The starting design is a nanobody (VHH) of 118 residues, and it has no reliably predicted position on its target, the Knr4/Smi1-like domain-containing protein from Roseibacillus persicicus.

Target sequence: MPEVPEDMGIELAEFGTYPKEVLEKLNLPEQDLRILREVGFPTESAPFLSFSHNVGEALILFSELNPGAGDEFECYKYFGHNGTGDPICIDERDGSIVSLDHESGMTRRLYNSSLTQFAETLCLLAEAMHGGTNLDFMNELLKIDEPAAGETAIWATEHSQVI

Starting design: QVQLVESGGGLVQAGGSLRLSCAASGSTDSIGMMGWYRQAPGKERELVAAITIVNGNTYYADSVKGRFTISRDNAKNTVYLQMNSLKPEDTAVYYCAAFSRTTLRNYWGQGTQVTVSS

Computed backbone of the complex, before any changes:
Amino acid sequence: MPEVPEDMGIELAEFGTYPKEVLEKLNLPEQDLRILREVGFPTESAPFLSFSHNVGEALILFSELNPGAGDEFECYKYFGHNGTGDPICIDERDGSIVSLDHESGMTRRLYNSSLTQFAETLCLLAEAMHGGTNLDFMNELLKIDEPAAGETAIWATEHSQVI
Amino acid sequence: QVQLVESGGGLVQAGGSLRLSCAASGSTDSIGMMGWYRQAPGKERELVAAITIVNGNTYYADSVKGRFTISRDNAKNTVYLQMNSLKPEDTAVYYCAAFSRTTLRNYWGQGTQVTVSS
Repeated sequence: MPEVPEDMGIELAEFGTYPKEVLEKLNLPEQDLRILREVGFPTESAPFLSFSHNVGEALILFSELNPGAGDEFECYKYFGHNGTGDPICIDERDGSIVSLDHESGMTRRLYNSSLTQFAETLCLLAEAMHGGTNLDFMNELLKIDEPAAGETAIWATEHSQVI
Repeated sequence: QVQLVESGGGLVQAGGSLRLSCAASGSTDSIGMMGWYRQAPGKERELVAAITIVNGNTYYADSVKGRFTISRDNAKNTVYLQMNSLKPEDTAVYYCAAFSRTTLRNYWGQGTQVTVSS
């Protein structure tokens, strides 16, 4: 269960909500939709991630936001971007959270297998930063989402030198 | 609410060393993570190194592993990037970043130029 602060003393770094009509068009499991509908998502998080809540951008087809993109991008809903500026998207084919690596022609790279597991992973990272904790982040990630702990997933490549 | 100021950039010959500093000021008591990104001309910004402030866990890009070391001085809210064995491909603007646990926001510095001549 996520323990990320939702509204307890957080100044203007708030969780954003999403238009009902956009949420109704998402092809995601109900567990994932509940997070977006009932909890929302922060506008920013560690590790230097940003999540859009702008009308006409958030959870809109990546290909609508990037005219000229090929048909292979018709499965991605834009969610935000990481610190390198690569889009973070929901892949509606399997519900995964991915980045599209701009340097390699928008090559798909995995964050997490689902929105729920992505949210849990962000909370895990927040706990690791909280102080007084000796979390083994990659070992705990493995319990949350085995594919996300894999050597080709973003968490492993950005986190592989730490522990 | 948090301001980051980078320093220590400059021109250096290949094989040389530089040490970048990033001083955080303002509401710094809740910074949970700091890091360095770089952007070379014509390329997108990439993560170079990061450190969690409380636990001291570090992250490095494969391209710099073994050559660069990120470290911190929590008393001053300053992080350092020691860059050794510099190569021309390390030429870039280096940006400091910080994440605040209380505002849940990322803050970015203005960047410092590093130029490595062959």

Numbering runs sequentially along each chain, without an antibody scheme. All structures and effects on binding here come from computation rather than experiment. Each design edits the template, meaning the best design so far.

## Design 1: position 55

The edit N to R at position 55, in CDR2, is predicted to be deleterious. A short amide becomes a long, positively charged side chain, but neither version settles on the target, so no contact explains the loss.

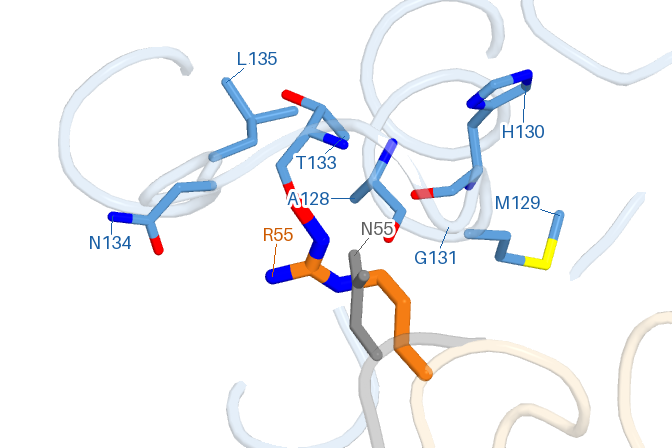
N to R at position 55 near target A128, M129 and L135, with the old side chain gray, the new one orange and target residues blue. Only one of the repeated predictions is pictured each time, with dashes for its possible hydrogen bonds; the text goes by what most predictions agree on, which may be fewer bonds.

## Design 2: positions 58 and 97

With T to V at position 58 (CDR2) and A to L at position 97 (CDR3), the nanobody is a poorer predicted binder. Both edits add hydrophobic character, and the placement stays uncertain.

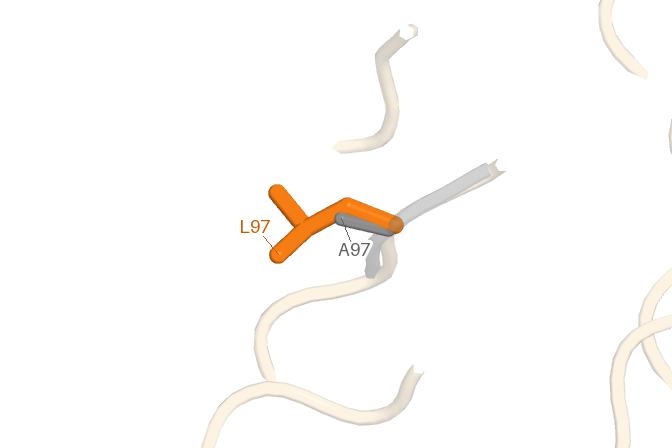
A to L at position 97, with no target residue close enough to draw.

## Design 3: positions 103 and 106

Together, T to F at position 103 and N to F at position 106 are predicted to be deleterious. Aromatic rings replace small polar groups in CDR3 without producing a defined interface.

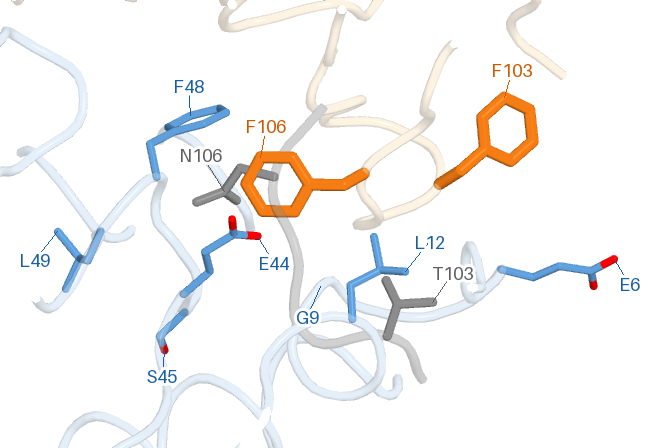
The F edits at positions 103 and 106 near target E44, S45, F48 and L49.

## Design 4: positions 35 and 99

Combining G to L at position 35 (CDR1) with F to V at position 99 (CDR3) gives a poorer predicted binder. One site gains bulk and the other loses it, and without a dependable pose neither can be blamed.

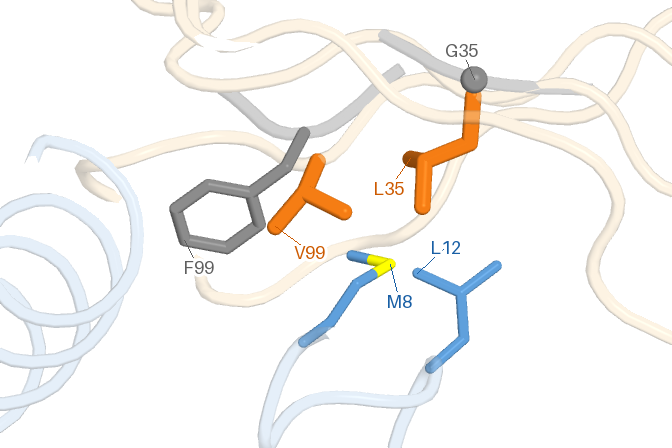
G to L at position 35 and F to V at position 99, with target M8 and L12.

## Design 5: position 100

S to N at position 100 is predicted to be deleterious. This CDR3 residue stays polar and grows a little, and no reliable contacts show why that matters.

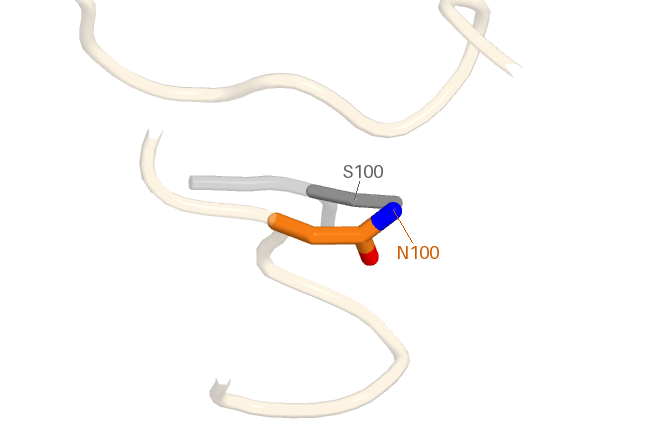
S to N at position 100, with no target residue within drawing range.

## Design 6: positions 34 and 55

The design with M to L at position 34 (CDR1) and N to L at position 55 (CDR2) is a poorer predicted binder. The first edit is conservative and the second removes a hydrogen-bonding amide. The docking remains unresolved.

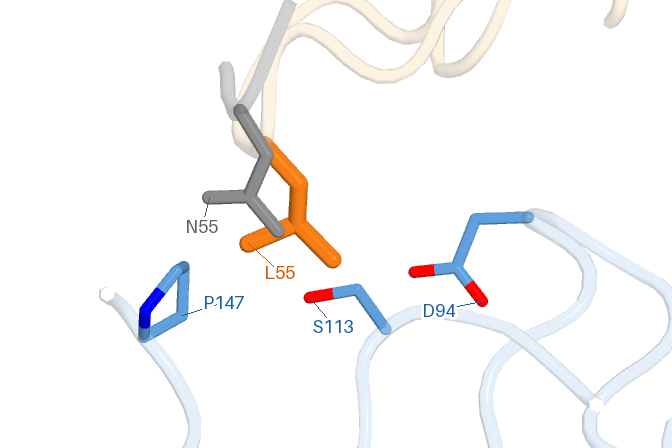
N to L at position 55, with target D94, S113 and P147.

## Design 7: positions 54 and 102

Pairing V to Y at position 54 (CDR2) with T to Q at position 102 (CDR3) is predicted to be deleterious. Both new side chains reach farther and can form hydrogen bonds, yet neither finds a dependable partner.

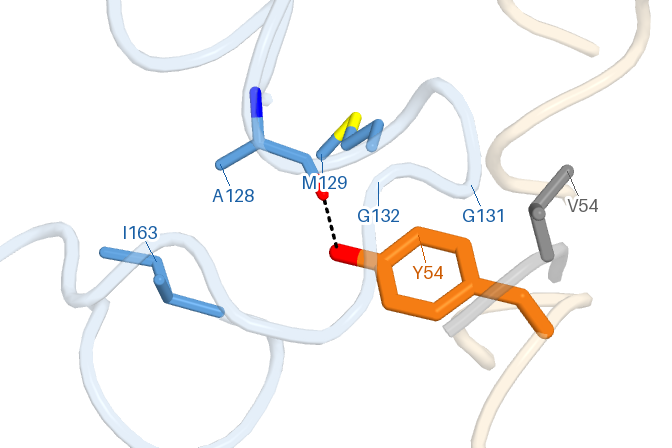
V to Y at position 54 near target A128, M129 and G131.

## Design 8: positions 104 and 105

L to F at position 104 and R to K at position 105 yield a poorer predicted binder. CDR3 keeps a hydrophobic residue beside a positive one, and the pose is too uncertain to explain the difference.

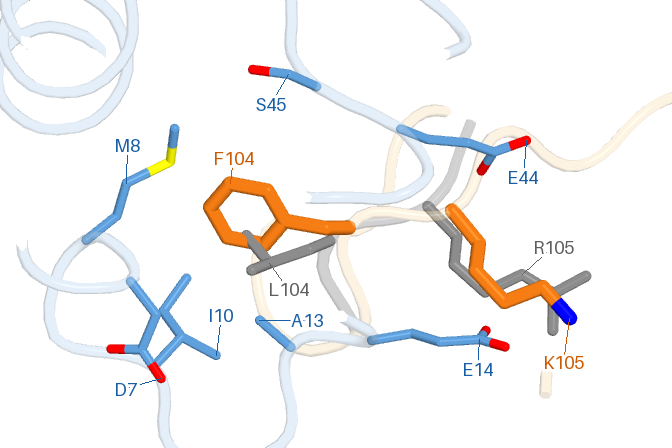
L to F at position 104 and R to K at position 105, near target A13, E14 and E44.

## Design 9: position 99

On its own, F to V at position 99 is predicted to be deleterious, as it was in combination in design 4. CDR3 may benefit from the larger aromatic surface, though no firm contact confirms this.

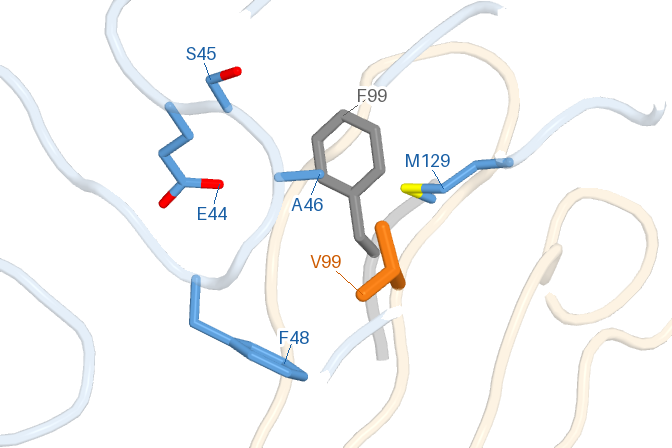
F to V at position 99 near target S45, A46, F48 and M129.

## Design 10: positions 99 and 106

A poorer predicted binder results from F to N at position 99 with N to D at position 106. CDR3 gains a negative charge and again loses its phenylalanine. Either could matter, and the binder is still not clearly placed.

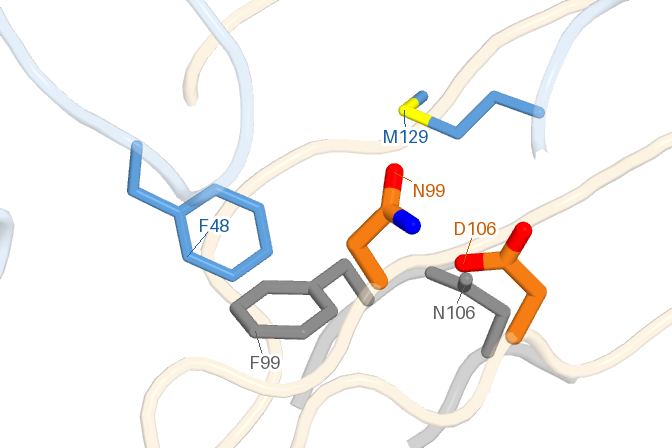
F to N at position 99 and N to D at position 106, with target F48 and M129.

## Design 11: position 105

R to N at position 105 is predicted to be deleterious. Taking a positive charge from CDR3 might weaken attraction to this acidic target, but there is no trustworthy pose to support that idea.

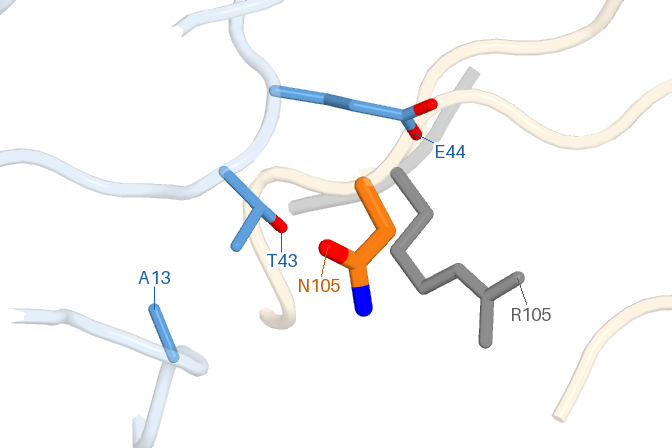
R to N at position 105 near target A13, T43 and E44.

## Design 12: positions 97 and 101

Making A to D at position 97 and R to L at position 101 produces a poorer predicted binder. Both edits make CDR3 more negative, and no clear interface emerges. The starting design is still the template.

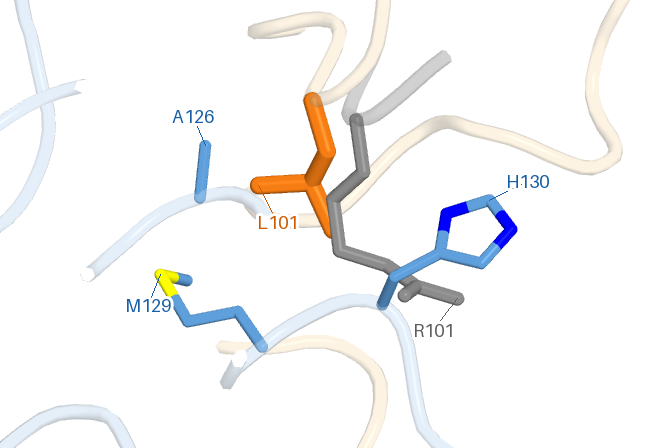
R to L at position 101 near target A126, M129 and H130.

## Design 13: positions 52 and 55

With T to L at position 52 and N to R at position 55, both in CDR2, the nanobody is a far better predicted binder. It now takes up a defined pose. Binder L52 rests against target A128, in a helix, and V162, in a loop, a nonpolar patch that plausibly suits leucine better than threonine. Binder R55 lies along target A128 and L135 and hydrogen bonds to the L135 backbone.

R55 alone was unfavorable in design 1, so the gain appears to need L52, either by itself or in cooperation with the arginine. Both edits enter the template.

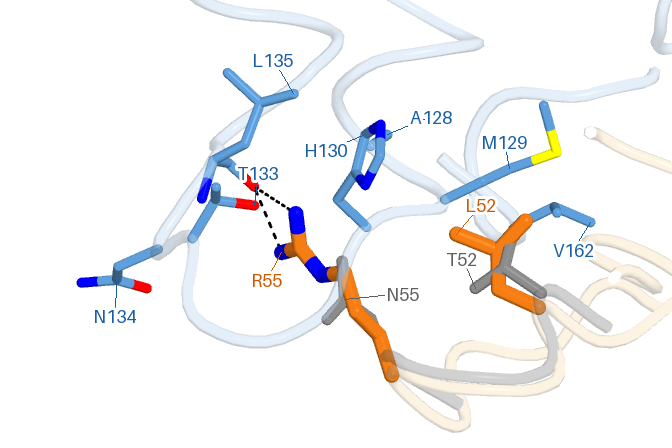
T to L at position 52 and N to R at position 55, near target A128, L135 and V162.

## Design 14: positions 59 and 107

Y to S at position 59 (CDR2) with Y to G at position 107 (CDR3) is predicted to be strongly deleterious. In the template, binder Y59 contacts target E158, H159, Q161 and V162 and hydrogen bonds to the E158 backbone. Binder Y107 has no consistent contact with the target, although it could support the shape of CDR3. The defined pose is lost, and this design alone cannot say which edit is responsible.

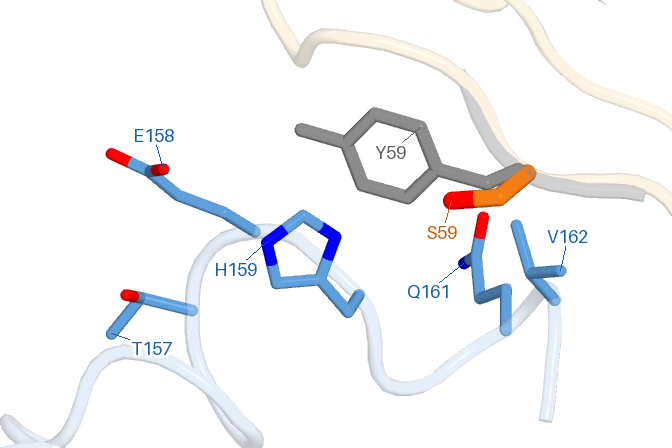
Y to S at position 59, overlaid on the template pose near target E158, H159, Q161 and V162.

## Design 15: positions 55 and 104

The edits R to W at position 55 and L to F at position 104 make a much poorer predicted binder. In the template, R55 bonds to the backbone of target L135, and L104 touches target F15. With the bulkier, stiffer rings, the binder no longer docks reliably. Tryptophan may be unable to reproduce the arginine's bond, or phenylalanine may fit badly, but the two effects are not separated.

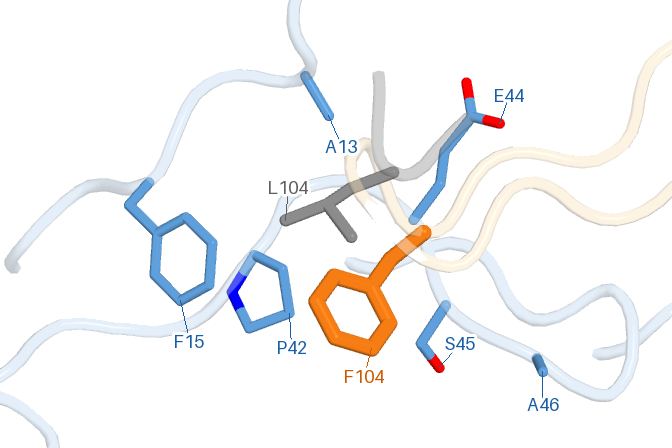
L to F at position 104, overlaid on the template pose near target A13, F15 and P42.

## Design 16: position 97

A to W at position 97 is predicted to be highly deleterious. Binder A97 sits against target F48, and with tryptophan there the pose dissolves. The likely reason is that this spot has room for a methyl group but not a double ring. The designs carrying L or D here also fared worse, though they had other edits and no defined pose.

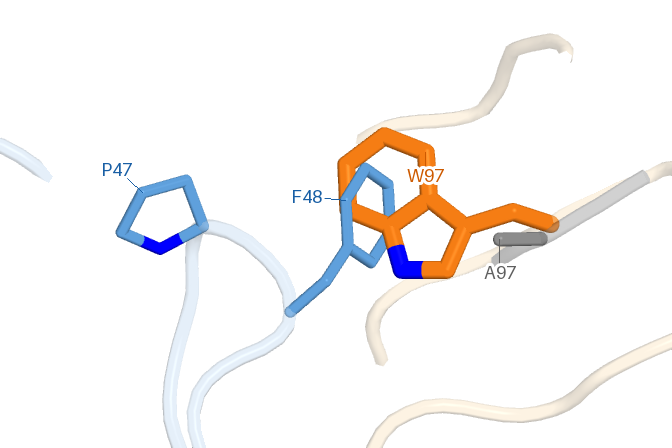
A to W at position 97, overlaid on the template pose beside target P47 and F48.

## Design 17: position 59

Y to S at position 59, this time alone, is predicted to be beneficial. The serine gives up the tyrosine's contacts with target E158 and H159, keeps those with Q161 and V162, and hydrogen bonds to the backbone of Q161 instead of E158. Elsewhere, binder E44 gains a hydrogen bond to the backbone of target E103, while binder L104 leaves target F15.

The smaller residue may let the nanobody seat itself more comfortably against this loop. The result also points to Y to G at position 107, alone or in combination, as the problem in design 14. S59 is kept.

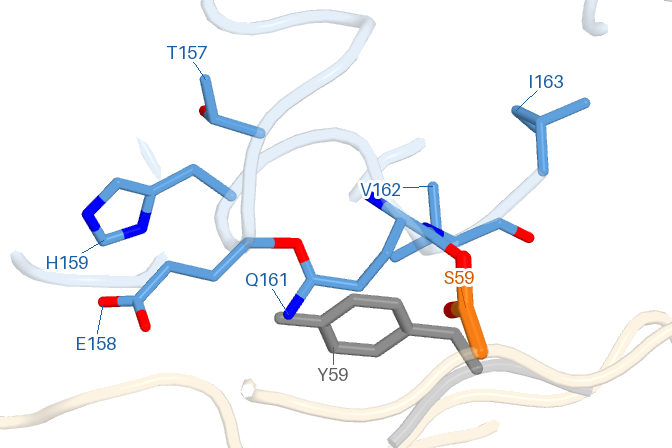
Y to S at position 59 near target E158, H159, Q161 and V162.

## The resulting design

The best design overall is design 17, which carries T to L at position 52, N to R at position 55 and Y to S at position 59. It is a far better predicted binder than the start, and its interface is modelled with confidence.

Final sequence: QVQLVESGGGLVQAGGSLRLSCAASGSTDSIGMMGWYRQAPGKERELVAAILIVRGNTSYADSVKGRFTISRDNAKNTVYLQMNSLKPEDTAVYYCAAFSRTTLRNYWGQGTQVTVSS

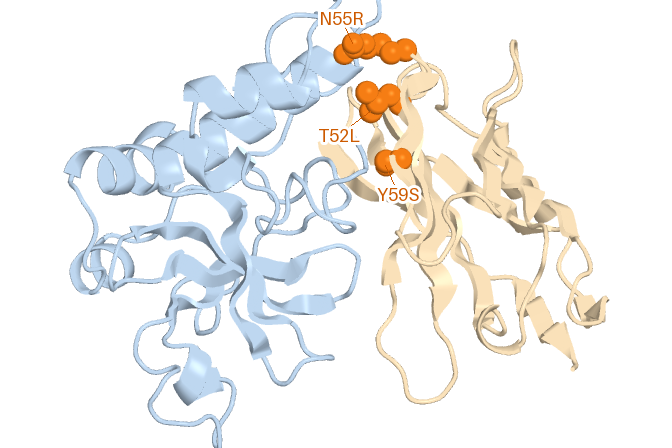
The whole final complex, with the target pale blue, the binder pale orange and the changed side chains as orange spheres.

## What the target wants

The predictions favor a binder that covers the target's helical L125, A128 and M129 and the loop around F48. In CDR2, they favor hydrophobic L52 against target A128, paired with a long hydrogen-bond donor, R55, that reaches the backbone of target A128 and L135. At position 59, a small hydroxyl side chain bonding to the backbone of target Q161 is preferred over tyrosine.

Target F48 is surrounded by binder M33, Y37, A97 and N106, and position 97 appears to need a small residue. Aromatic F99 lies on target S45, A46 and M129, while R101 hydrogen bonds to target H130. The framework contributes too, with R45 and W108 at target G83, L47 at H159 and Y60 at Q161. Binder E44 hydrogen bonds to target E103 but also sits close to the like charges of D86, D101 and E103, a possible liability that no design tests.

The predictions argue against bulk at position 97, against giving up F99 or R105, and against R55 without L52. With less certainty, because they come from paired edits, they also disfavor W55, F104 and G107.